# Fitting an antibody to a thioredoxin surface

The only tryptophan of this Bacillota thioredoxin sits just before the cysteine motif that thioredoxins use for disulfide exchange. Its broad aromatic ring and a nearby run of glutamates mark the site facing the binder, an antibody Fv. All structures and binding outcomes here are computational, predicted by a model rather than measured in an assay.

Target sequence: MLHLTAKNFDSEVMHESLPVVVMFYAVWCGKCAMMKPIAEEAEKKYKNRKKIKFCEVEIEESELLAAEYDTEIVPTFICFKNGRIVGTMRGIIDEEVFHERIQKIFRNS

Starting antibody: VH: EVQLVQSGAEVKKPGSSVKVSCKASGGTFSNYAFSWVRQAPGQGLEWMGGIPPFYDVTNYAQKFQGRVTITADESTSTAYMELSSLRSEDTAVYYCARGVGKSLSGFLSWGQGTLVTVSS VL: NFMLTQPHSVSESPGKTVTISCTRSSGDIVLNFVYWYQQRPGSAPTTVIYRNDQRPSGVPDRFSGSIDSSSNSASLTISGLKTEDEADYYCQSLDASTRNLVFGGGTKLTVL

Folding the sequences together gives this model.
Amino acid sequence: MLHLTAKNFDSEVMHESLPVVVMFYAVWCGKCAMMKPIAEEAEKKYKNRKKIKFCEVEIEESELLAAEYDTEIVPTFICFKNGRIVGTMRGIIDEEVFHERIQKIFRNS
Amino acid sequence: EVQLVQSGAEVKKPGSSVKVSCKASGGTFSNYAFSWVRQAPGQGLEWMGGIPPFYDVTNYAQKFQGRVTITADESTSTAYMELSSLRSEDTAVYYCARGVGKSLSGFLSWGQGTLVTVSS
Amino acid sequence: NFMLTQPHSVSESPGKTVTISCTRSSGDIVLNFVYWYQQRPGSAPTTVIYRNDQRPSGVPDRFSGSIDSSSNSASLTISGLKTEDEADYYCQSLDASTRNLVFGGGTKLTVL
Repeated sequence: MLHLTAKNFDSEVMHESLPVVVMFYAVWCGKCAMMKPIAEEAEKKYKNRKKIKFCEVEIEESELLAAEYDTEIVPTFICFKNGRIVGTMRGIIDEEVFHERIQKIFRNS
Repeated sequence: EVQLVQSGAEVKKPGSSVKVSCKASGGTFSNYAFSWVRQAPGQGLEWMGGIPPFYDVTNYAQKFQGRVTITADESTSTAYMELSSLRSEDTAVYYCARGVGKSLSGFLSWGQGTLVTVSS
Repeated sequence: NFMLTQPHSVSESPGKTVTISCTRSSGDIVLNFVYWYQQRPGSAPTTVIYRNDQRPSGVPDRFSGSIDSSSNSASLTISGLKTEDEADYYCQSLDASTRNLVFGGGTKLTVL
């Protein structure tokens, strides 16, 4: 997934025309380690058919950015469309449910 | 209001251990990270380590790894720091500090400090 | 690993304004919050600025914090200086690569 900090977040997320899913995580977080392969497989699935951009933010590397989006609970997935938050998902989510929520969030927005 | 009240001053011999307590009042104890910071006479502040609210992920400064143990007891709202194998250069004031929420990034509240003197 | 560099000492007259700098040696200062602590002689530190520019309850609005990305530095500004502001001041930030907290060396403020 594309790695973000405060330096590239605005251009890569807020000015992106595609739907964007941003995973906020910590390197010490076991739940994040479990969810990262699921997010990477979702990135592959949505690359060619229903293009969705997947990005990641490490919360200790980018404290100001993480604080802006209230991401003390990790992993947190924030869904953006046209620079606006359209959905949020937190914690461990089964792969099938993860895909269903992403599709519902972006369809209903 | 948050108050952090530390245990009293201690005089220790080289090679011994010290355990300093920090009792917190105000707010929910499990919502905050706690750190220990020391200050040798005439010197600056030195971070020793911290414990986030989940208690699974204690982090120590590399200098103190293997000698320091930081713990917390939610039932008594008390954080602890134990420093072993004491040397004369460990003579310092030891401060507990409470984070801004769950993050170990910095502090809003400080304890009064505990003087630990290591002498033979 | 980075260092935070502060001037060793600064002085200014009562009623005037002083600025204390805090320069990060590597990596971008804008990525991590900067905190400022005041320590009077014989006393515990107290927080005067948190998260770059926020004041805790009870800290006068003459204390302010700022970040300058072009110089990779933070600043503590104290306006309307009072004799009670005479203290040591420390900046602090998180080193995300080590998960260690880094303090600056401290600045002794003298109010003449």

Antibody residues are labelled HC (heavy chain) or LC (light chain) and numbered sequentially along each chain, not by an antibody scheme. Each mutant is compared with the reference, the best design so far, which is initially the starting antibody.

## 1. LC F33H

LC F33, in CDR-L1, rests against target E63, L64 and A67, and its backbone hydrogen-bonds to E63. With histidine here, the mutant is far inferior by the score. The model finds no reliable placement for it. Presumably the smaller, more polar ring is a poor cover for a leucine and an alanine.

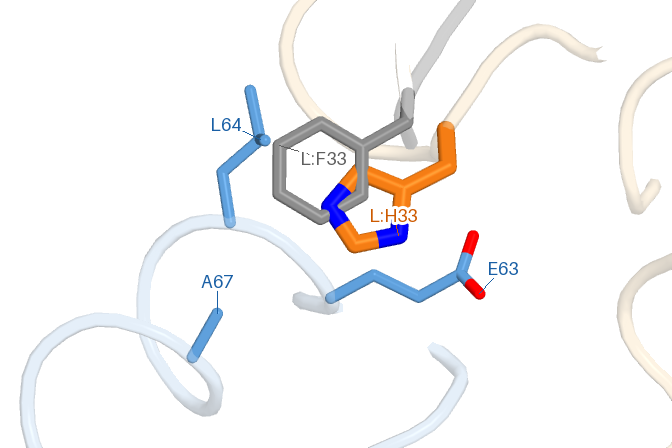
LC F33H, with the old side chain in gray, the new one in orange, and target E63, L64 and A67 in blue. Throughout, dashed lines are the polar contacts of just the one model drawn; some don't hold up in repeat predictions, and the text doesn't count them.

## 2. LC A96N

Asparagine replaces LC A96, a small CDR-L3 residue lying against target E61. The predicted effect is negative. The complex is too uncertain to show new contacts, but the larger amide may be hard to accommodate beside the glutamate loop.

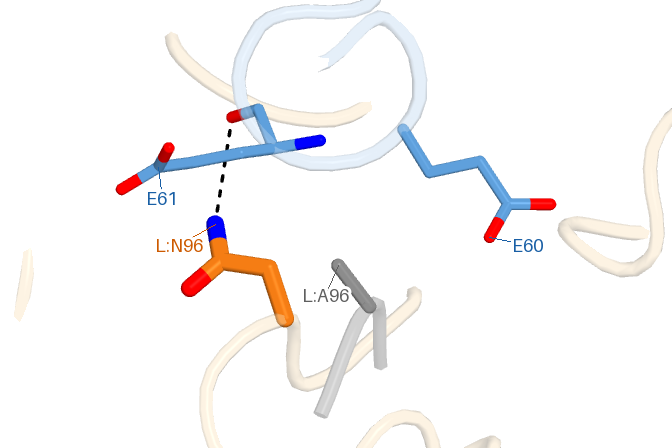
LC A96N with target E60 and E61.

## 3. HC S105N

HC S105, in CDR-H3, hydrogen-bonds to target E63, and here becomes asparagine. The calculation disfavors the substitution and yields no dependable binding geometry. Asparagine can also donate a hydrogen bond, so the trouble may lie in its longer reach and different shape.

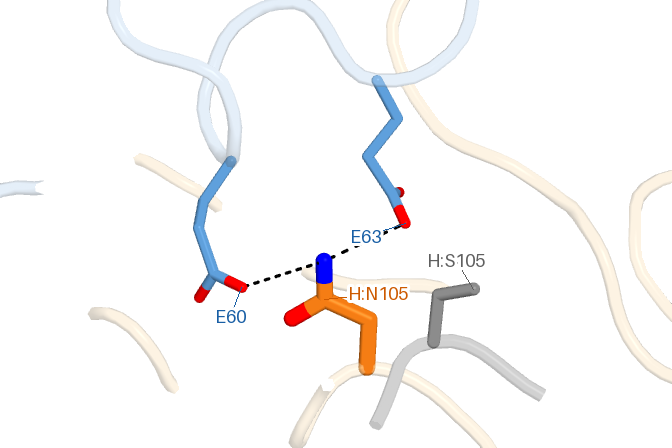
HC S105N with target E60 and E63.

## 4. HC S105K

The same serine now becomes lysine, exchanging the hydroxyl that meets target E63 for a positive charge. The predicted loss is large, and the antibody's position is unresolved. Together with the asparagine result, this suggests a space suited to a short side chain, where an opposite charge cannot make up for excess length.

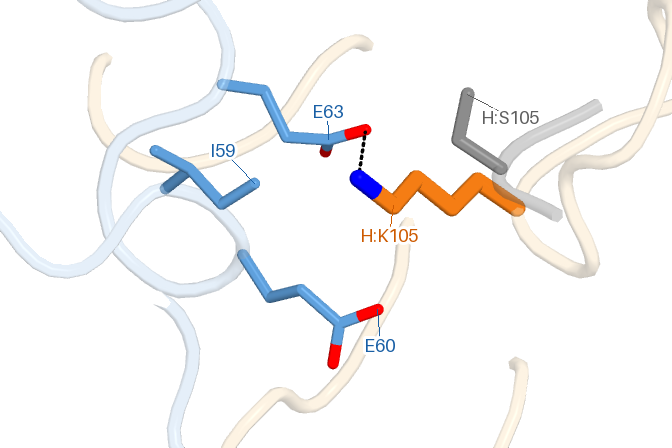
HC S105K with target I59, E60 and E63.

## 5. LC R99D

LC R99, in CDR-L3, forms a salt bridge with target E60, and aspartate reverses its charge. The modelled interaction gets much weaker. No trustworthy structure emerges, but repulsion between the new carboxylate and E60 is a likely cause.

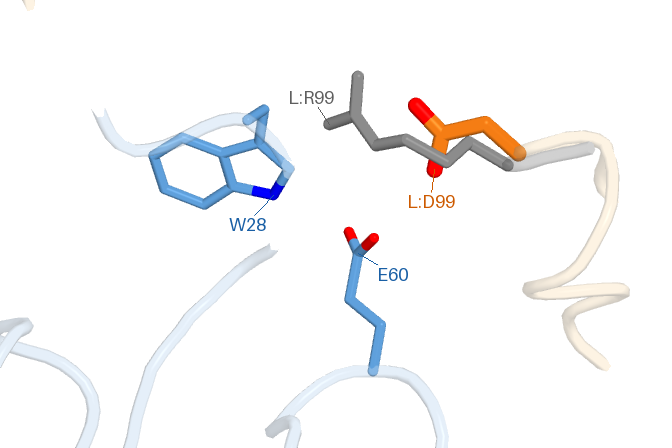
LC R99D laid onto the reference pose, with target W28 and E60.

## 6. LC R99K

Lysine at the same position keeps the positive charge that pairs with target E60. This mutant is inferior by the score, though less so than the aspartate. Its contacts cannot be read with confidence. Charge seems to be only part of arginine's contribution, and its reach and flat guanidinium group may supply the rest.

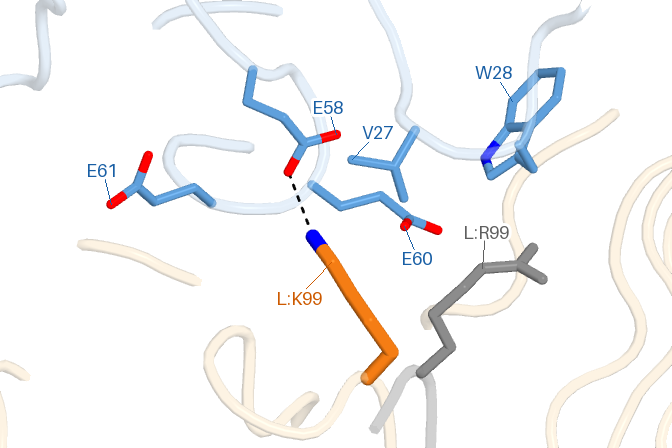
LC R99K with target V27, W28, E58, E60 and E61.

## 7. LC N32L

LC N32, in CDR-L1, hydrogen-bonds to the backbone of target E60 and to E63, against which it also lies. Leucine, similar in size but nonpolar, is strongly disfavored by the calculation. The model settles on no clear arrangement, plausibly because leucine's side chain cannot make the amide's hydrogen bonds.

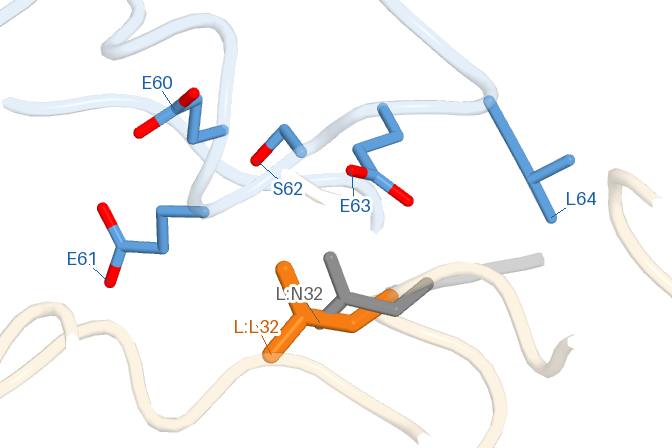
LC N32L with target residues E60 through L64.

## 8. LC F33I

Isoleucine puts a branched hydrocarbon in place of the LC F33 ring that covers target E63, L64 and A67. The result is a predicted loss, smaller than with histidine, and the starting antibody remains the reference. The pose is uncertain, but hydrophobicity alone apparently does not replace the ring's size and shape.

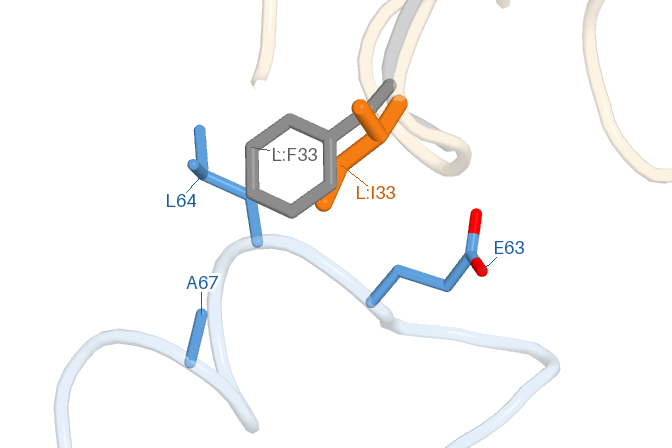
LC F33I with target E63, L64 and A67.

## 9. HC P52M

HC P52, in CDR-H2, has no consistent contact with the target. With methionine in its place, the modelled interaction gets much stronger, and this mutant becomes the reference.

HC M52 lies against target W28. Elsewhere, HC Y55 gains a hydrogen bond to the backbone of target E72, and HC K102 comes to rest against that glutamate. Methionine's flexible, sulfur-containing side chain suits an indole ring, and removing proline may also let the loop settle differently. This mutant cannot separate those explanations.

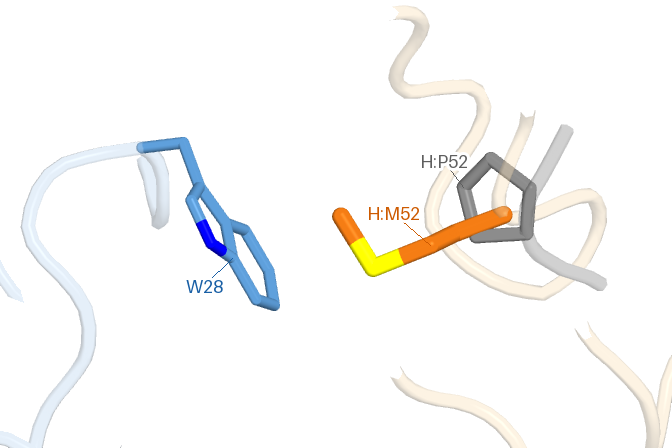
HC P52M with target W28.

## 10. LC A96S

With HC P52M carried forward, LC A96 touches target E60 and E61. Serine adds a hydroxyl, and the predicted effect is neutral. The same contacts persist. The position seems to accept a small side chain, whereas the bulkier asparagine was disfavored in the starting antibody.

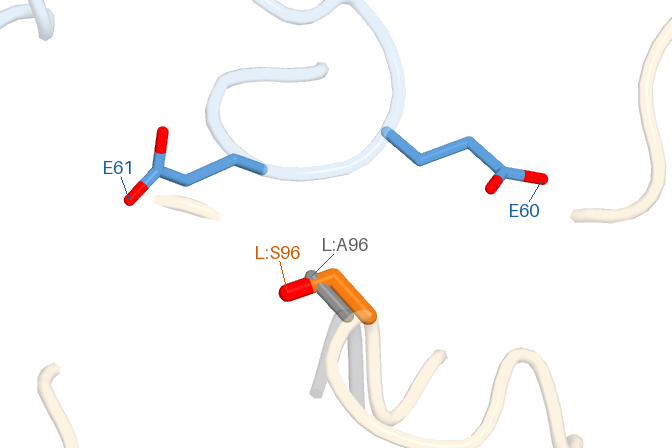
LC A96S with target E60 and E61.

## 11. LC R99M

In the present reference, LC R99 lies along target W28 and E60 without a steady salt bridge. Methionine, long but uncharged, is disfavored by the calculation. It touches the same residues, so the contacts do not explain the loss. Arginine may benefit from a more diffuse attraction to this acidic surface.

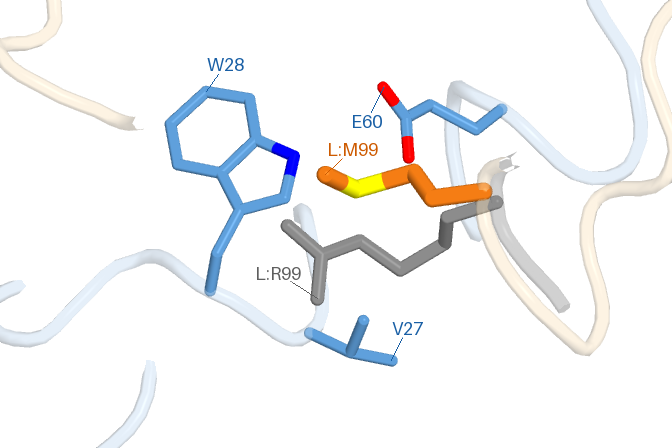
LC R99M with target V27, W28 and E60.

## 12. LC V30Q

LC V30, in CDR-L1, only grazes target L64. Changing it to glutamine leaves the design about level by the score. The new side chain is just as loosely engaged with L64, as might be expected at the rim of an interface.

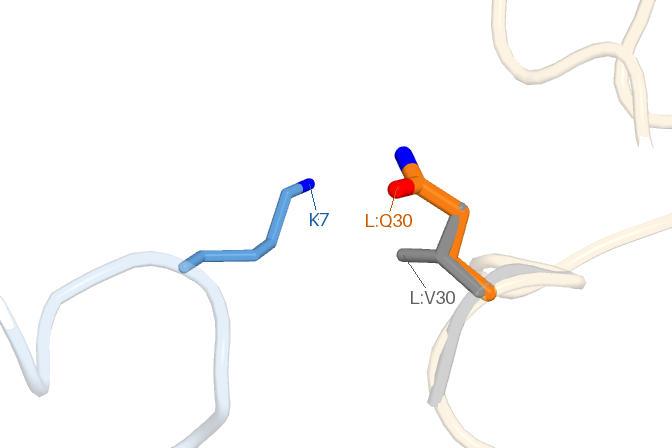
LC V30Q with target K7.

## 13. LC N52D

LC N52, in CDR-L2, makes marginal contact with target L64. Aspartate keeps its shape and adds a negative charge. The predicted effect is strongly negative. LC D52 has no persistent target contact, but losing so faint a touch hardly explains the result. The charge may be unwelcome near an acidic target surface, or it may disturb neighboring antibody loops.

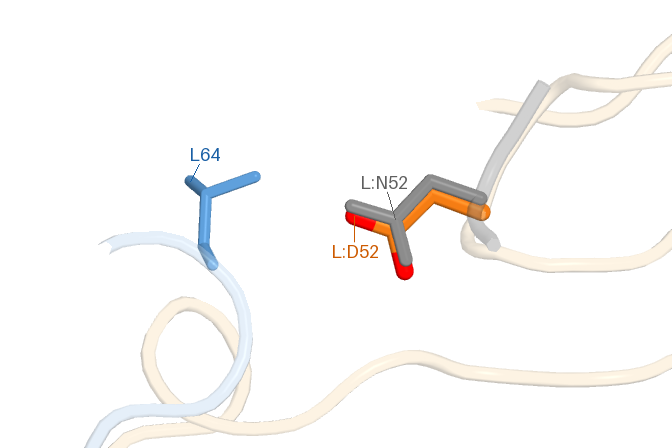
LC N52D with target L64.

## 14. LC F33T

Threonine replaces LC F33, which still spans target E63, L64 and A67. The modelled interaction gets weaker. LC T33 keeps the backbone hydrogen bond to E63 and the contact with L64, but loses the packing against E63 and A67. As with histidine and isoleucine, a smaller side chain probably covers too little of this helix.

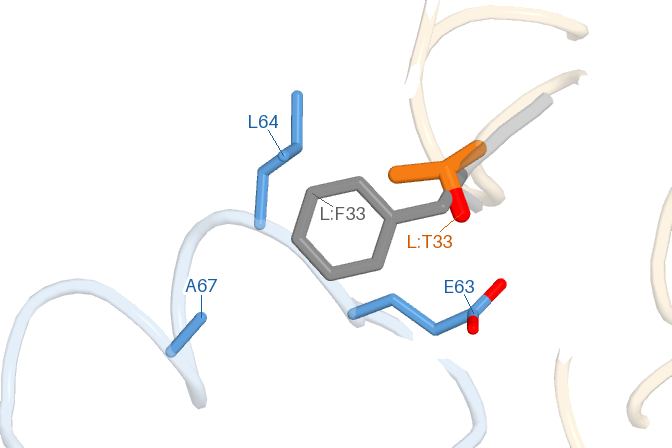
LC F33T with target E63, L64 and A67.

## 15. LC V30E

LC V30, with its glancing contact to target L64, now becomes glutamate. The mutant is superior by the score and becomes the reference, carrying HC P52M/LC V30E.

LC E30 brushes target K7 as well as L64. Since the similarly shaped glutamine made no difference, attraction to the lysine's positive charge is the likely reason, although no salt bridge appears.

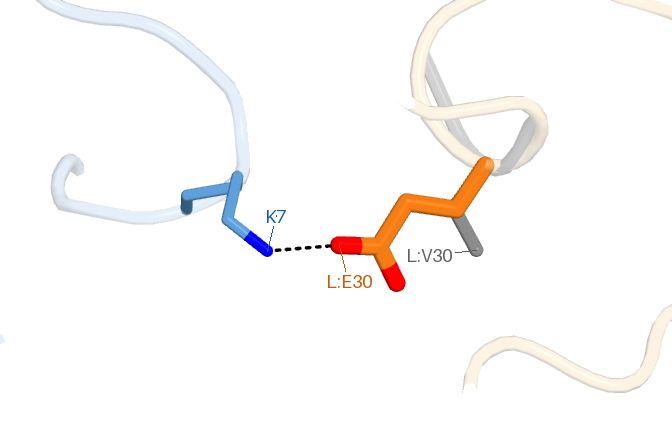
LC V30E with target K7.

## 16. HC L104I

HC L104, in CDR-H3, just reaches target E63. Its isomer isoleucine brings neither a predicted gain nor a loss, and the reference stands. The contact stays faint, which may explain why branching matters little here. Meanwhile LC R99 trades its packing against target E60 for a salt bridge, so a new salt bridge in a model need not mean a better design.

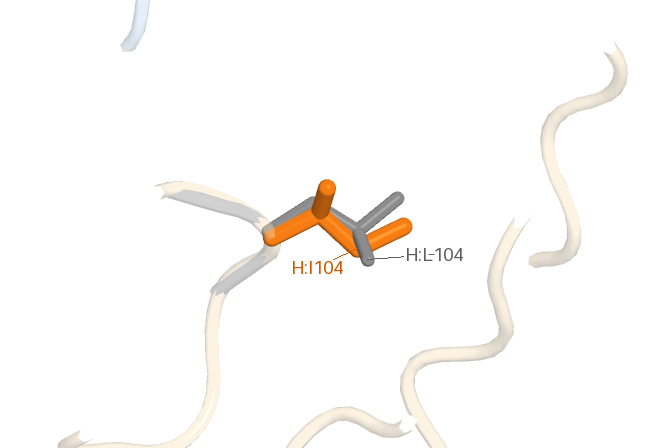
HC L104I, with no target residue near enough to be drawn.

## 17. LC N32L

Leucine replaces LC N32 again, now in the HC P52M/LC V30E background, where the asparagine still hydrogen-bonds to target E63 and the E60 backbone. The predicted loss is large.

This time the contacts can be read. LC L32 sits against target E61 and E63 with no hydrogen bonds, LC A96 loses touch with target E60, and LC R99 picks up target V27. Nonpolar contact apparently cannot stand in for the amide's polar bonds.

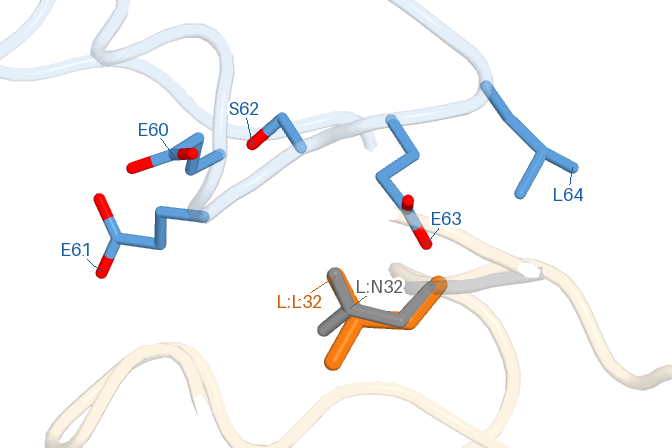
LC N32L in the HC P52M/LC V30E background, with target residues E60 through L64.

## What this target wants

The best design is HC P52M/LC V30E. It is far superior to the starting antibody by the score, and its interface is predicted with confidence.

Final antibody: VH: EVQLVQSGAEVKKPGSSVKVSCKASGGTFSNYAFSWVRQAPGQGLEWMGGIMPFYDVTNYAQKFQGRVTITADESTSTAYMELSSLRSEDTAVYYCARGVGKSLSGFLSWGQGTLVTVSS VL: NFMLTQPHSVSESPGKTVTISCTRSSGDIELNFVYWYQQRPGSAPTTVIYRNDQRPSGVPDRFSGSIDSSSNSASLTISGLKTEDEADYYCQSLDASTRNLVFGGGTKLTVL

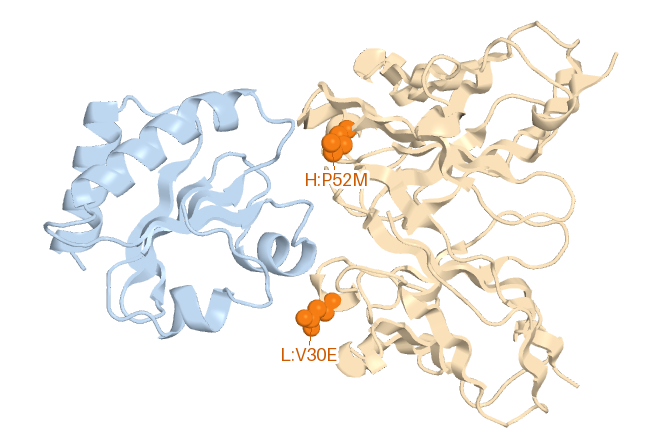
The final complex, with the target in pale blue, the antibody in pale orange, and the HC M52 and LC E30 side chains as orange spheres.

The predictions favor closely fitted polar groups around target E60 and E63: an amide at LC 32, a short hydroxyl at HC 105 and arginine at LC 99. The backbones of LC L31 and LC F33 also hydrogen-bond with E63. Over target L64 and A67, phenylalanine at LC 33 outperforms every replacement tried.

Around target W28, they favor hydrophobic contact. Methionine at HC 52 gives the largest predicted gain, joining HC Y55 and HC V57 against the tryptophan. Nearby, HC F54 meets target I73 and HC K102 forms a salt bridge with target E72, though no mutant tests these residues.

At the rim, the predictions favor negative charge near target K7, where LC E30 joins the salt-bridging LC D28. They tolerate alanine or serine at LC 96, and leucine or isoleucine at HC 104. They count against aspartate at LC 52 or LC 99, longer side chains at HC 105, asparagine at LC 96, and giving up the hydrogen bonds of LC N32 for nonpolar contact.